# Substitutions in a minibinder against an EthD domain-containing protein

The target is an EthD domain-containing protein from Burkholderiales.

Target sequence: MFKIIYCIRKKAGLTREQFLSHWLGVHGPIVVENQAVLRIARYVQTAPLEHDFSARVERRGVLDPAYDGVAELYWADETDFRHAFADGEALRIQKILADDERNFVDHAGSARWISREIVAVPCAPTR

Starting binder sequence: NLSKFEKALKKAKRYHRRVKKNLKENGDNPKLLRAFDPGFREYLKQLRKRYKKEDKKDDDDDKQ

A model of the two together, with the target as the first chain:
């Protein structure tokens, strides 16, 4: 699959709850509403857990502050991905999404890129 | 035979159920669960306004 990874830092002045309220409650549904036009095959939103092992996991020398969320958007192939960034209707939806991000995303502190997964250890079958 | 609004609302409600199920299954995120519903109510408000505006535009076109 072809994918975008989007590592998101919340906009300054938002609490974590305000960020998640907008990202999960407002922004996510806009993506799902337009899934067919964007030809998105899979959409995953991941946020850090409040966990007693977080300090152990983060121990790798000097680290920047963690991102507030990670979005993963998947396309079945590069053709569907290129459609999402070239088709006129898809581009209008991309602009709507980008505009909505101004409500909750610190774009200067965030990063997004194109990738493919290299599966070194596949997911175990569900028993 | 669903309208565009009814299709969008059905899709949004399916998303809402899926996210709430995921948040409940994690068990560790009561703050996420409390944050999600207010945001989703805001999205539903925006969705209804958008389709109300489209209905108003269609009415104006019919008067021509």
């Amino acid at each position: 699959m072809f994918k975008i990874i989007y590592c998101i830092r919340k906009k300054a002045g938002l609490t974590r709850e305000q960020f998640l309220s907008h990202w999960l409650g407002v922004h996510g549904p806009i993506v799902v509403e337009n899934q067919a036009v964007l030809r998105i095959a899979r959409y995953v939103q991941t946020a850090p857990l409040e966990h007693d092992f977080s300090a152990r996991v983060e121990r790798r020398g000097v680290l920047d502050p963690a991102y507030d969320g990670v979005a993963e958007l998947y396309w079945a192939d590069e053709t569907d991905f290129r459609h999402a960034f070239a088709d006129g209707e898809a581009l209008r939806i991309q602009k709507i999404l980008a505009d909505d991000e101004r409500n909750f995303v610190d774009h200067a502190g965030s990063a997004r890129w194109i990738s493919r997964e290299i599966v070194a250890v596949p997911c175990a079958p569900t028993r | 035979n669903l309208s565009k609004f009814e299709k969008a609302l059905k899709k949004a409600k399916r998303y809402h159920r899926r996210v709430k199920k995921n948040l409940k299954e994690n068990g560790d995120n009561p703050k996420l669960l409390r944050a999600f519903d207010p945001g989703f109510r805001e999205y539903l408000k925006q969705l209804r306004k958008r389709y109300k505006k489209e209905d108003k535009k269609d009415d104006d076109d019919d008067k021509q």

All structures and effects on binding described here are computed predictions, not measurements.

## Design 1: A8G/K11D/L32Y

A8G/K11D/L32Y is a far poorer predicted binder than the starting sequence, which remains the parent, the design on which substitutions are made. In the binder's first helix, Ala8 and Lys11 lose their faint contacts around target Val32 and Glu33. In its second helix, Tyr32 keeps the leucine's packing against target Leu20, adds Ala47, and hydrogen bonds to Arg16 and the backbone of Pro48. Extra contacts thus do not guarantee improvement, and these leave the large decline unexplained.

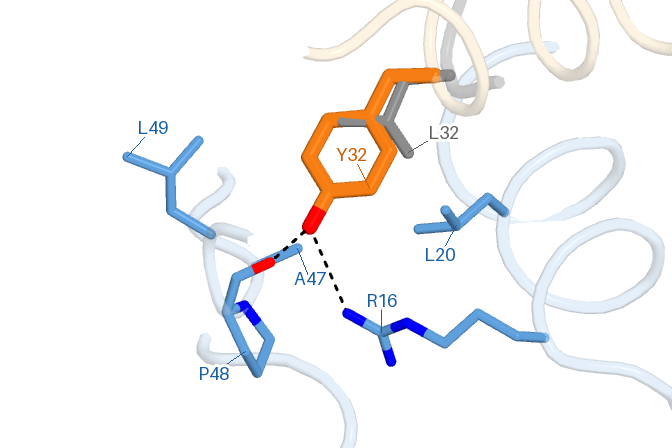
L32Y, with the old side chain in gray, the new one in orange, and target Arg16, Leu20, Ala47, Pro48 and Leu49 in blue. In every panel, a dashed line is a polar contact in that particular model; the discussion ignores those that don't recur across predictions.

## Design 2: G39L/Y43T

With G39L/Y43T, the design is a much poorer predicted binder and cannot be placed reliably on the target. In the parent, the backbone of Gly39 hydrogen bonds to target Ser21, while binder Tyr43 lies against target Pro29 and Ile30 and hydrogen bonds to Glu33. Leucine may crowd a close approach between helices, and threonine is probably too short to replace tyrosine. Either could account for the result.

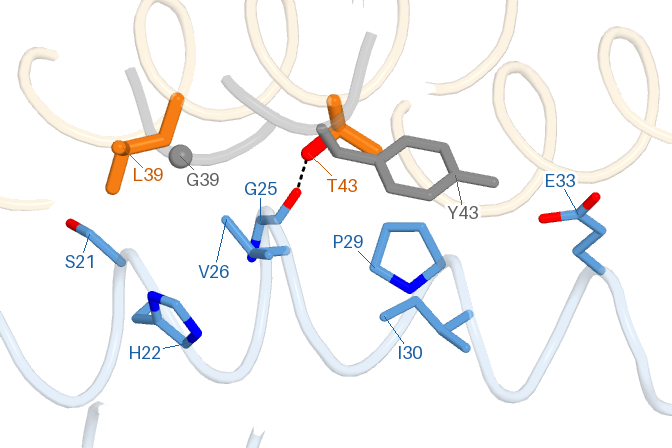
G39L and Y43T near target Ser21, Gly25, Val26, Pro29, Ile30 and Glu33.

## Design 3: A35D

The single substitution A35D gives a poorer predicted binder. Binder Ala35 rests against target Glu17 and Ser21, with a backbone hydrogen bond to the serine. Aspartate preserves that bond but loses the packing on Ser21 and brings a negative charge close to Glu17. Repulsion between the two carboxylates is a likely cause.

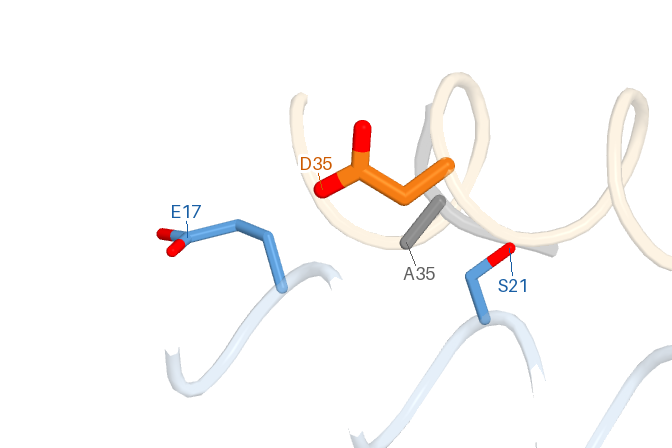
A35D beside target Glu17 and Ser21.

## Design 4: K56R

K56R leaves predicted binding about the same. Neither lysine nor arginine at binder position 56 makes a lasting contact with the target, and both are positively charged, so the interface has little reason to respond. The substitution is not retained.

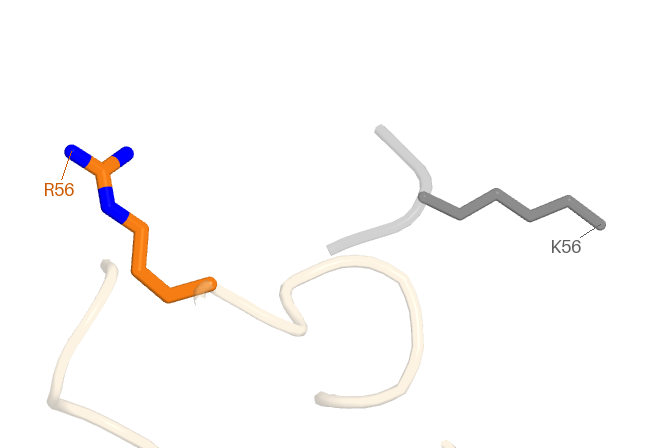
K56R, with the old binder laid onto the new pose and no target residue near enough to draw.

## Design 5: L32W/F40T

Combining L32W and F40T produces a far poorer predicted binder, with no dependable model of the complex. The parent's Leu32 and Phe40 make hydrophobic contacts with target Leu20 and Pro29, respectively. Tryptophan demands more room, while threonine removes an aromatic face of the kind that packs well against proline. Their effects cannot be separated here.

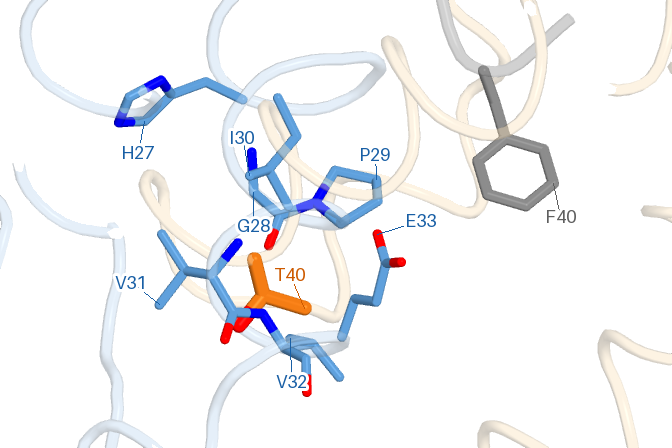
F40T, laid onto the parent's pose, with target residues His27 through Glu33.

## Design 6: A8P/K11E/A35V

A8P/K11E/A35V is a poorer predicted binder than the parent. Binder Val35 keeps the alanine's contacts and also reaches target Leu20, but binder Leu32 loses its hold on that residue. Binder positions 8 and 11 give up their slight contacts. Proline may also distort the first helix, and glutamate puts a negative charge in the vicinity of target Glu33, so several causes are plausible.

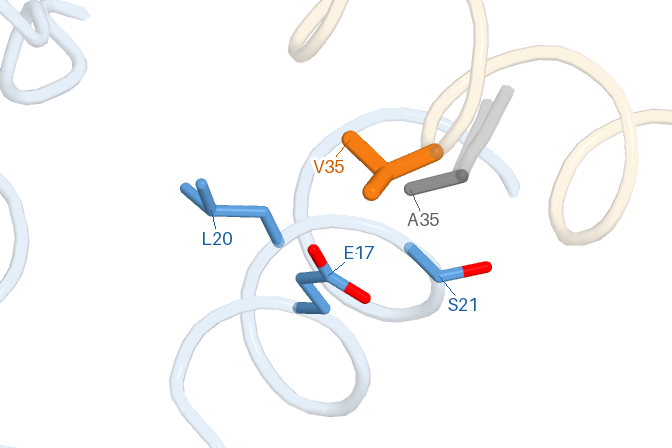
A35V with target Glu17, Leu20 and Ser21.

## Design 7: K31T/F36H/L47V

K31T/F36H/L47V yields a much poorer predicted binder whose position on the target is uncertain. In the parent, Lys31 leans on target Glu17, Phe36 covers target Leu24 and Gly25, and Leu47 grazes target Glu33. Histidine brings polarity to a nonpolar patch, while the beta-branched threonine and valine favor helices less than the residues they replace. Any of these could contribute.

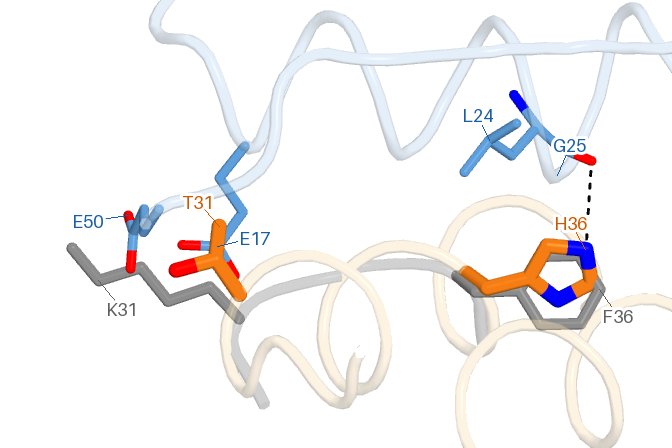
F36H and K31T with target Glu17, Leu24, Gly25 and Glu50.

## Design 8: P38L/Y43I

The pair P38L/Y43I makes a far poorer predicted binder, for which no reliable complex emerges. Binder Pro38 only brushes target Ser21, although replacing a proline may alter the local backbone. Isoleucine at binder position 43 is hydrophobic but lacks both the ring that meets target Pro29 and Ile30 and the hydroxyl that can bond to Glu33. Together with design 2, this suggests that the tyrosine matters, though neither design isolates it.

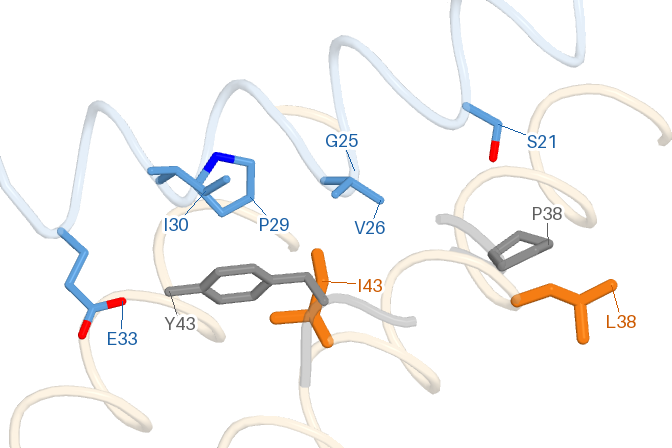
Y43I and P38L near target Ser21, Gly25, Val26, Pro29, Ile30 and Glu33.

## Design 9: A35Y

On its own, A35Y gives a much poorer predicted binder. The model finds no convincing placement, so new contacts cannot be assigned. The parent's Ala35 fits closely against target Glu17 and Ser21, and a tyrosine ring probably cannot be accommodated there. A preference for a small side chain also fits the aspartate and valine designs.

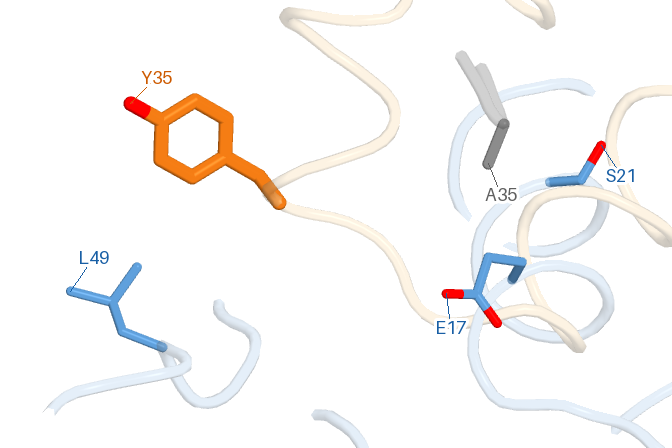
A35Y, laid onto the parent's pose, with target Glu17, Ser21 and Leu49.

## Design 10: K4R/D61A

After K4R/D61A, predicted binding is essentially unchanged, and the parent is kept. The two positions lie near opposite ends of the binder chain, and neither engages the target steadily before or after substitution.

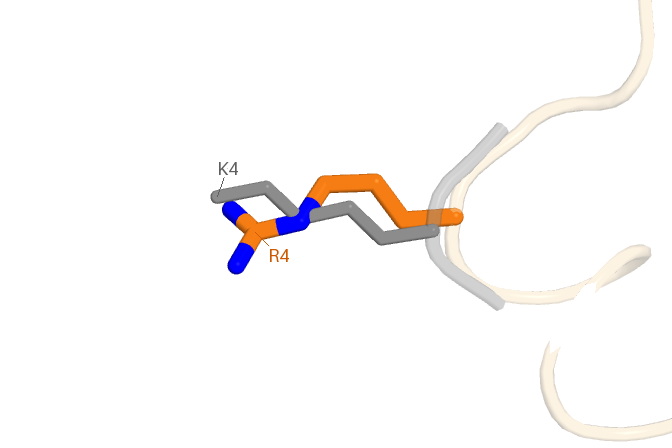
K4R, with no target residue close enough to show.

## Design 11: Y15F/G39A/Y43W

Y15F/G39A/Y43W is a far poorer predicted binder and has no trustworthy bound arrangement. The parent's Tyr15 packs against target Gly28, Pro29 and Val32 and hydrogen bonds to Gln45 and the backbone of Leu24. Phenylalanine keeps the ring but lacks the hydroxyl for such bonds. Tryptophan changes the shape and bonding geometry at binder position 43, and alanine adds a methyl group at 39. Losing both tyrosines is a plausible explanation, but the result cannot be assigned to any one substitution.

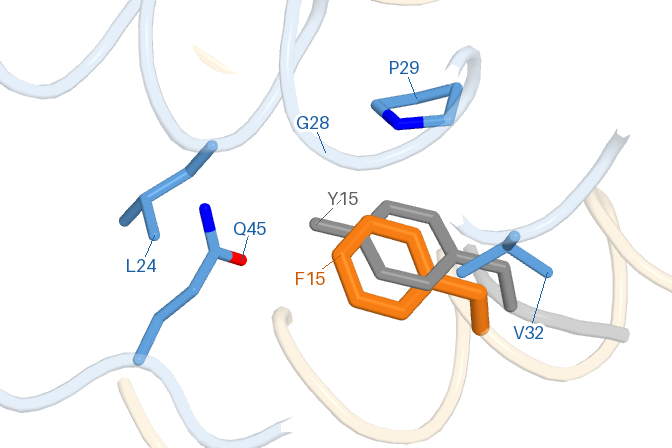
Y15F with target Leu24, Gly28, Pro29, Val32 and Gln45.

## Design 12: K31Y/A35N

K31Y/A35N results in a much poorer predicted binder, again without a dependable complex. The parent's Lys31 and Ala35 both touch target Glu17. Tyrosine removes a positive charge beside that acid, and asparagine enlarges a side chain that appears to have little spare room.

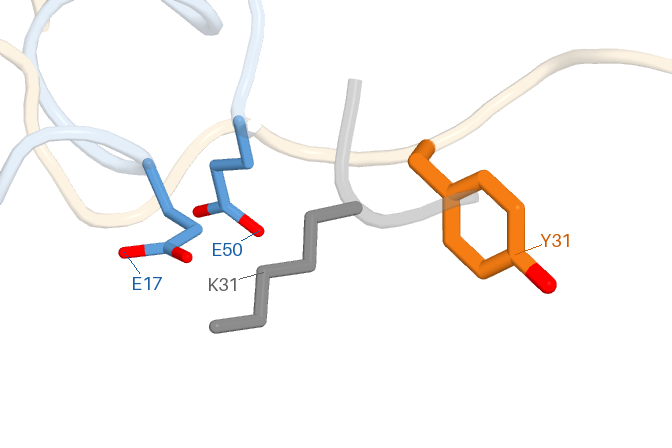
K31Y, laid onto the parent's pose, with target Glu17 and Glu50.

## Design 13: A8R/Q46A

Introducing A8R/Q46A makes the design a poorer predicted binder. Binder Arg8 packs against target Glu33 and forms a salt bridge with it, where alanine had only a glancing contact. Binder Ala46 loses the glutamine's marginal contact with target Val26. These contacts do not explain the decline, but they show that a design can gain a salt bridge and still fare worse.

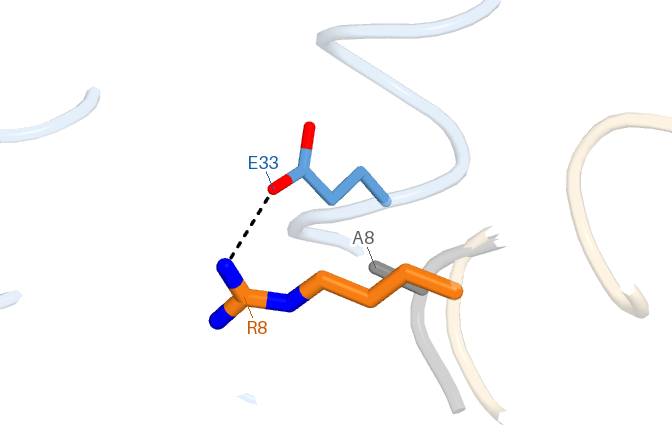
A8R beside target Glu33.

## Design 14: A8G/N29Q

A8G/N29Q is a poorer predicted binder, so the starting sequence stays the parent. In the binder's loop, Gln29 packs against target Leu49, which the shorter asparagine scarcely reaches. Binder Gly8 loses a faint contact with target Glu33. The contacts offer no clear reason for the outcome.

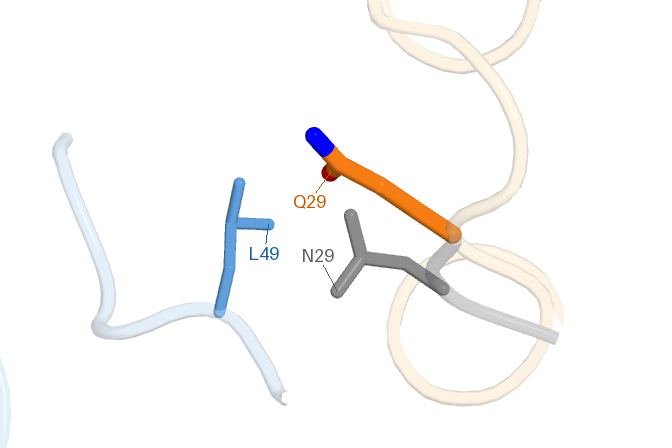
N29Q beside target Leu49.

## Design 15: F36V

F36V gives a better predicted binder and becomes the new parent. Binder Phe36 covers target Leu24 and Gly25, whereas valine touches only Leu24. However, Val19 and Leu23 in the binder now also pack against target Leu24. The smaller side chain may let them close in on that leucine while keeping the patch hydrophobic, which the histidine in design 7 would do less well. Because the substitution is made alone, the gain can be credited to it.

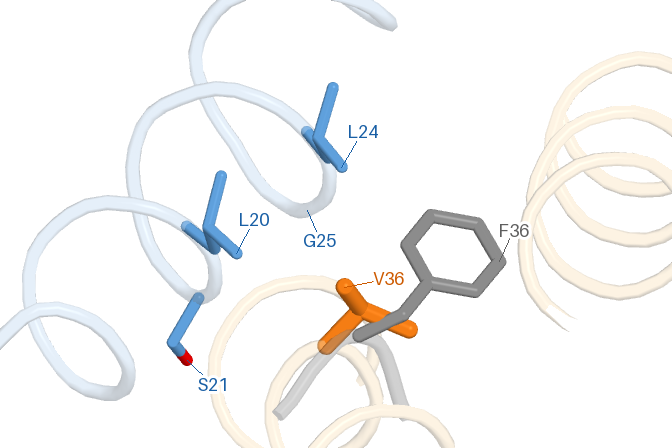
F36V with target Leu20, Ser21, Leu24 and Gly25.

## Design 16: K31Y/R50N

Made on the Val36 parent, K31Y/R50N is a far poorer predicted binder and is discarded. Binder Tyr31 loses the lysine's packing against target Glu17, and binder Asn50 loses the arginine's salt bridge to target Glu33. Each substitution removes a long, positively charged side chain beside an acidic residue. Lost charge complementarity is a reasonable inference, though each position's share is unknown.

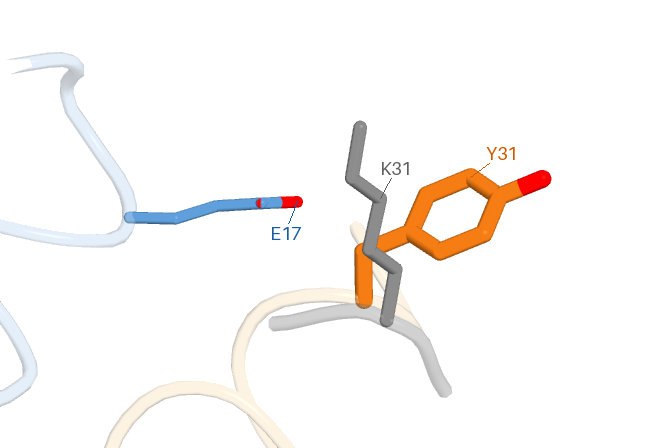
K31Y with target Glu17.

## Design 17: G39A/E42Q

Adding G39A/E42Q to the Val36 parent produces a better predicted binder, and both substitutions are carried forward. Binder Ala39 packs against target Gly25, where the absence of a side chain presumably leaves room for a methyl group. The backbone hydrogen bonds from binder residues 35 and 39 to target Ser21 disappear, and binder Leu32 now packs against that serine.

Binder position 42 has no steady contact in either this design or its parent, although removing a negative charge may suit a site bearing several glutamates. G39A also occurs in design 11, a reminder that a poor combination can contain a substitution that is acceptable in another setting.

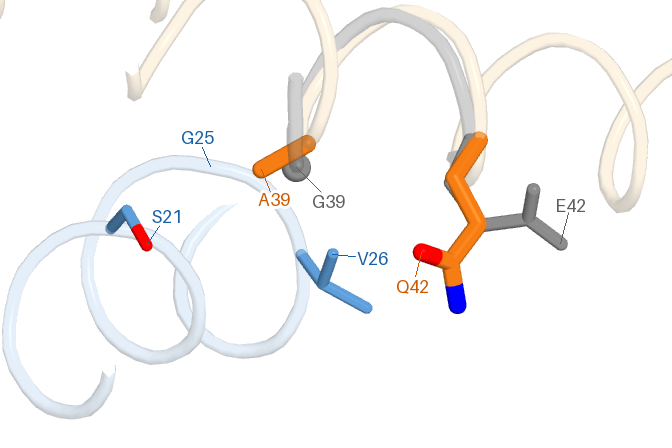
G39A and E42Q with target Ser21, Gly25 and Val26.

## Design 18: A8G/L47A/K49A

With A8G/L47A/K49A, the design is a better predicted binder than the F36V/G39A/E42Q parent, and all three substitutions are kept. The substituted binder residues do little directly: Gly8 now grazes target Glu33, Ala47 grazes it as the leucine does, and position 49 still has no steady contact.

The main changes occur elsewhere. Binder Lys4 gains a salt bridge to target Glu89, binder Ala12 meets target Pro29, and binder Tyr43 extends its packing to target Val26. Binder Lys11 loses its packing and hydrogen bond with target Val32. Smaller side chains may allow the helices to settle differently on the target. Since A8G also appears in two poorer designs, the gain belongs to the combination on this parent.

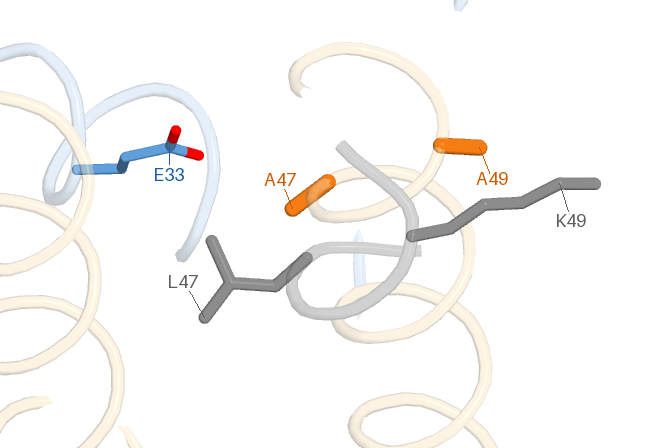
L47A and K49A with target Glu33.

## The combined design: A8G/F36V/G39A/E42Q/L47A/K49A

Design 18 is the best overall. It is a far better predicted binder than the starting sequence, and its interface is modelled with confidence.

Final sequence: NLSKFEKGLKKAKRYHRRVKKNLKENGDNPKLLRAVDPAFRQYLKQARARYKKEDKKDDDDDKQ

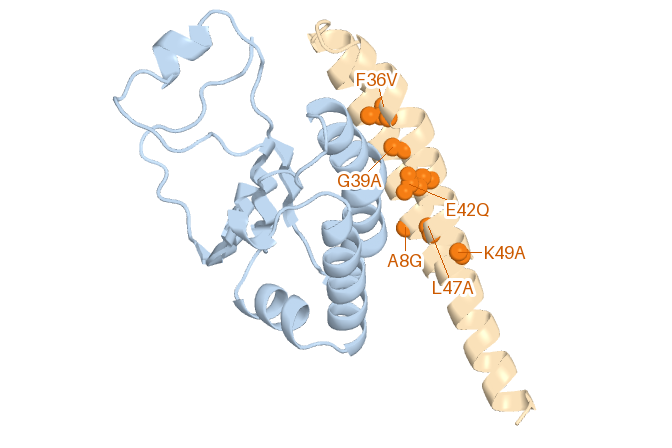
The whole final complex, with the target in pale blue, the binder in pale orange and the side chains that differ from the start as orange spheres.

## What the target wants from a binder

The predictions favor a binder that covers the target's helical surface from Glu17 to Glu33, with aromatic residues gathered around target Pro29. Binder Tyr15, Phe40 and Tyr43 fill this role, and the tyrosines add hydrogen bonds to target Gln45, Glu33 and the Leu24 backbone. Nearby, aliphatic side chains suit the target's leucines: binder Leu32 meets target Leu20, and binder Val19 meets target Leu24.

Where the proteins approach closely, modest size is favored, with alanine at binder positions 35 and 39 and valine over phenylalanine at 36. Around the edge, the models favor complementary charges. Binder Lys31 lies against target Glu17, while binder Lys4, Arg50 and Glu54 form salt bridges with target Glu89, Glu33 and Arg92, respectively.

The predictions argue against bulk or negative charge at binder position 35. They also disfavor replacing the three central aromatics or removing the positive charges at 31 and 50, although that evidence comes only from combined substitutions. Every predicted improvement comes with new packing at unchanged binder residues, so a substitution is best judged by the fit of the whole interface.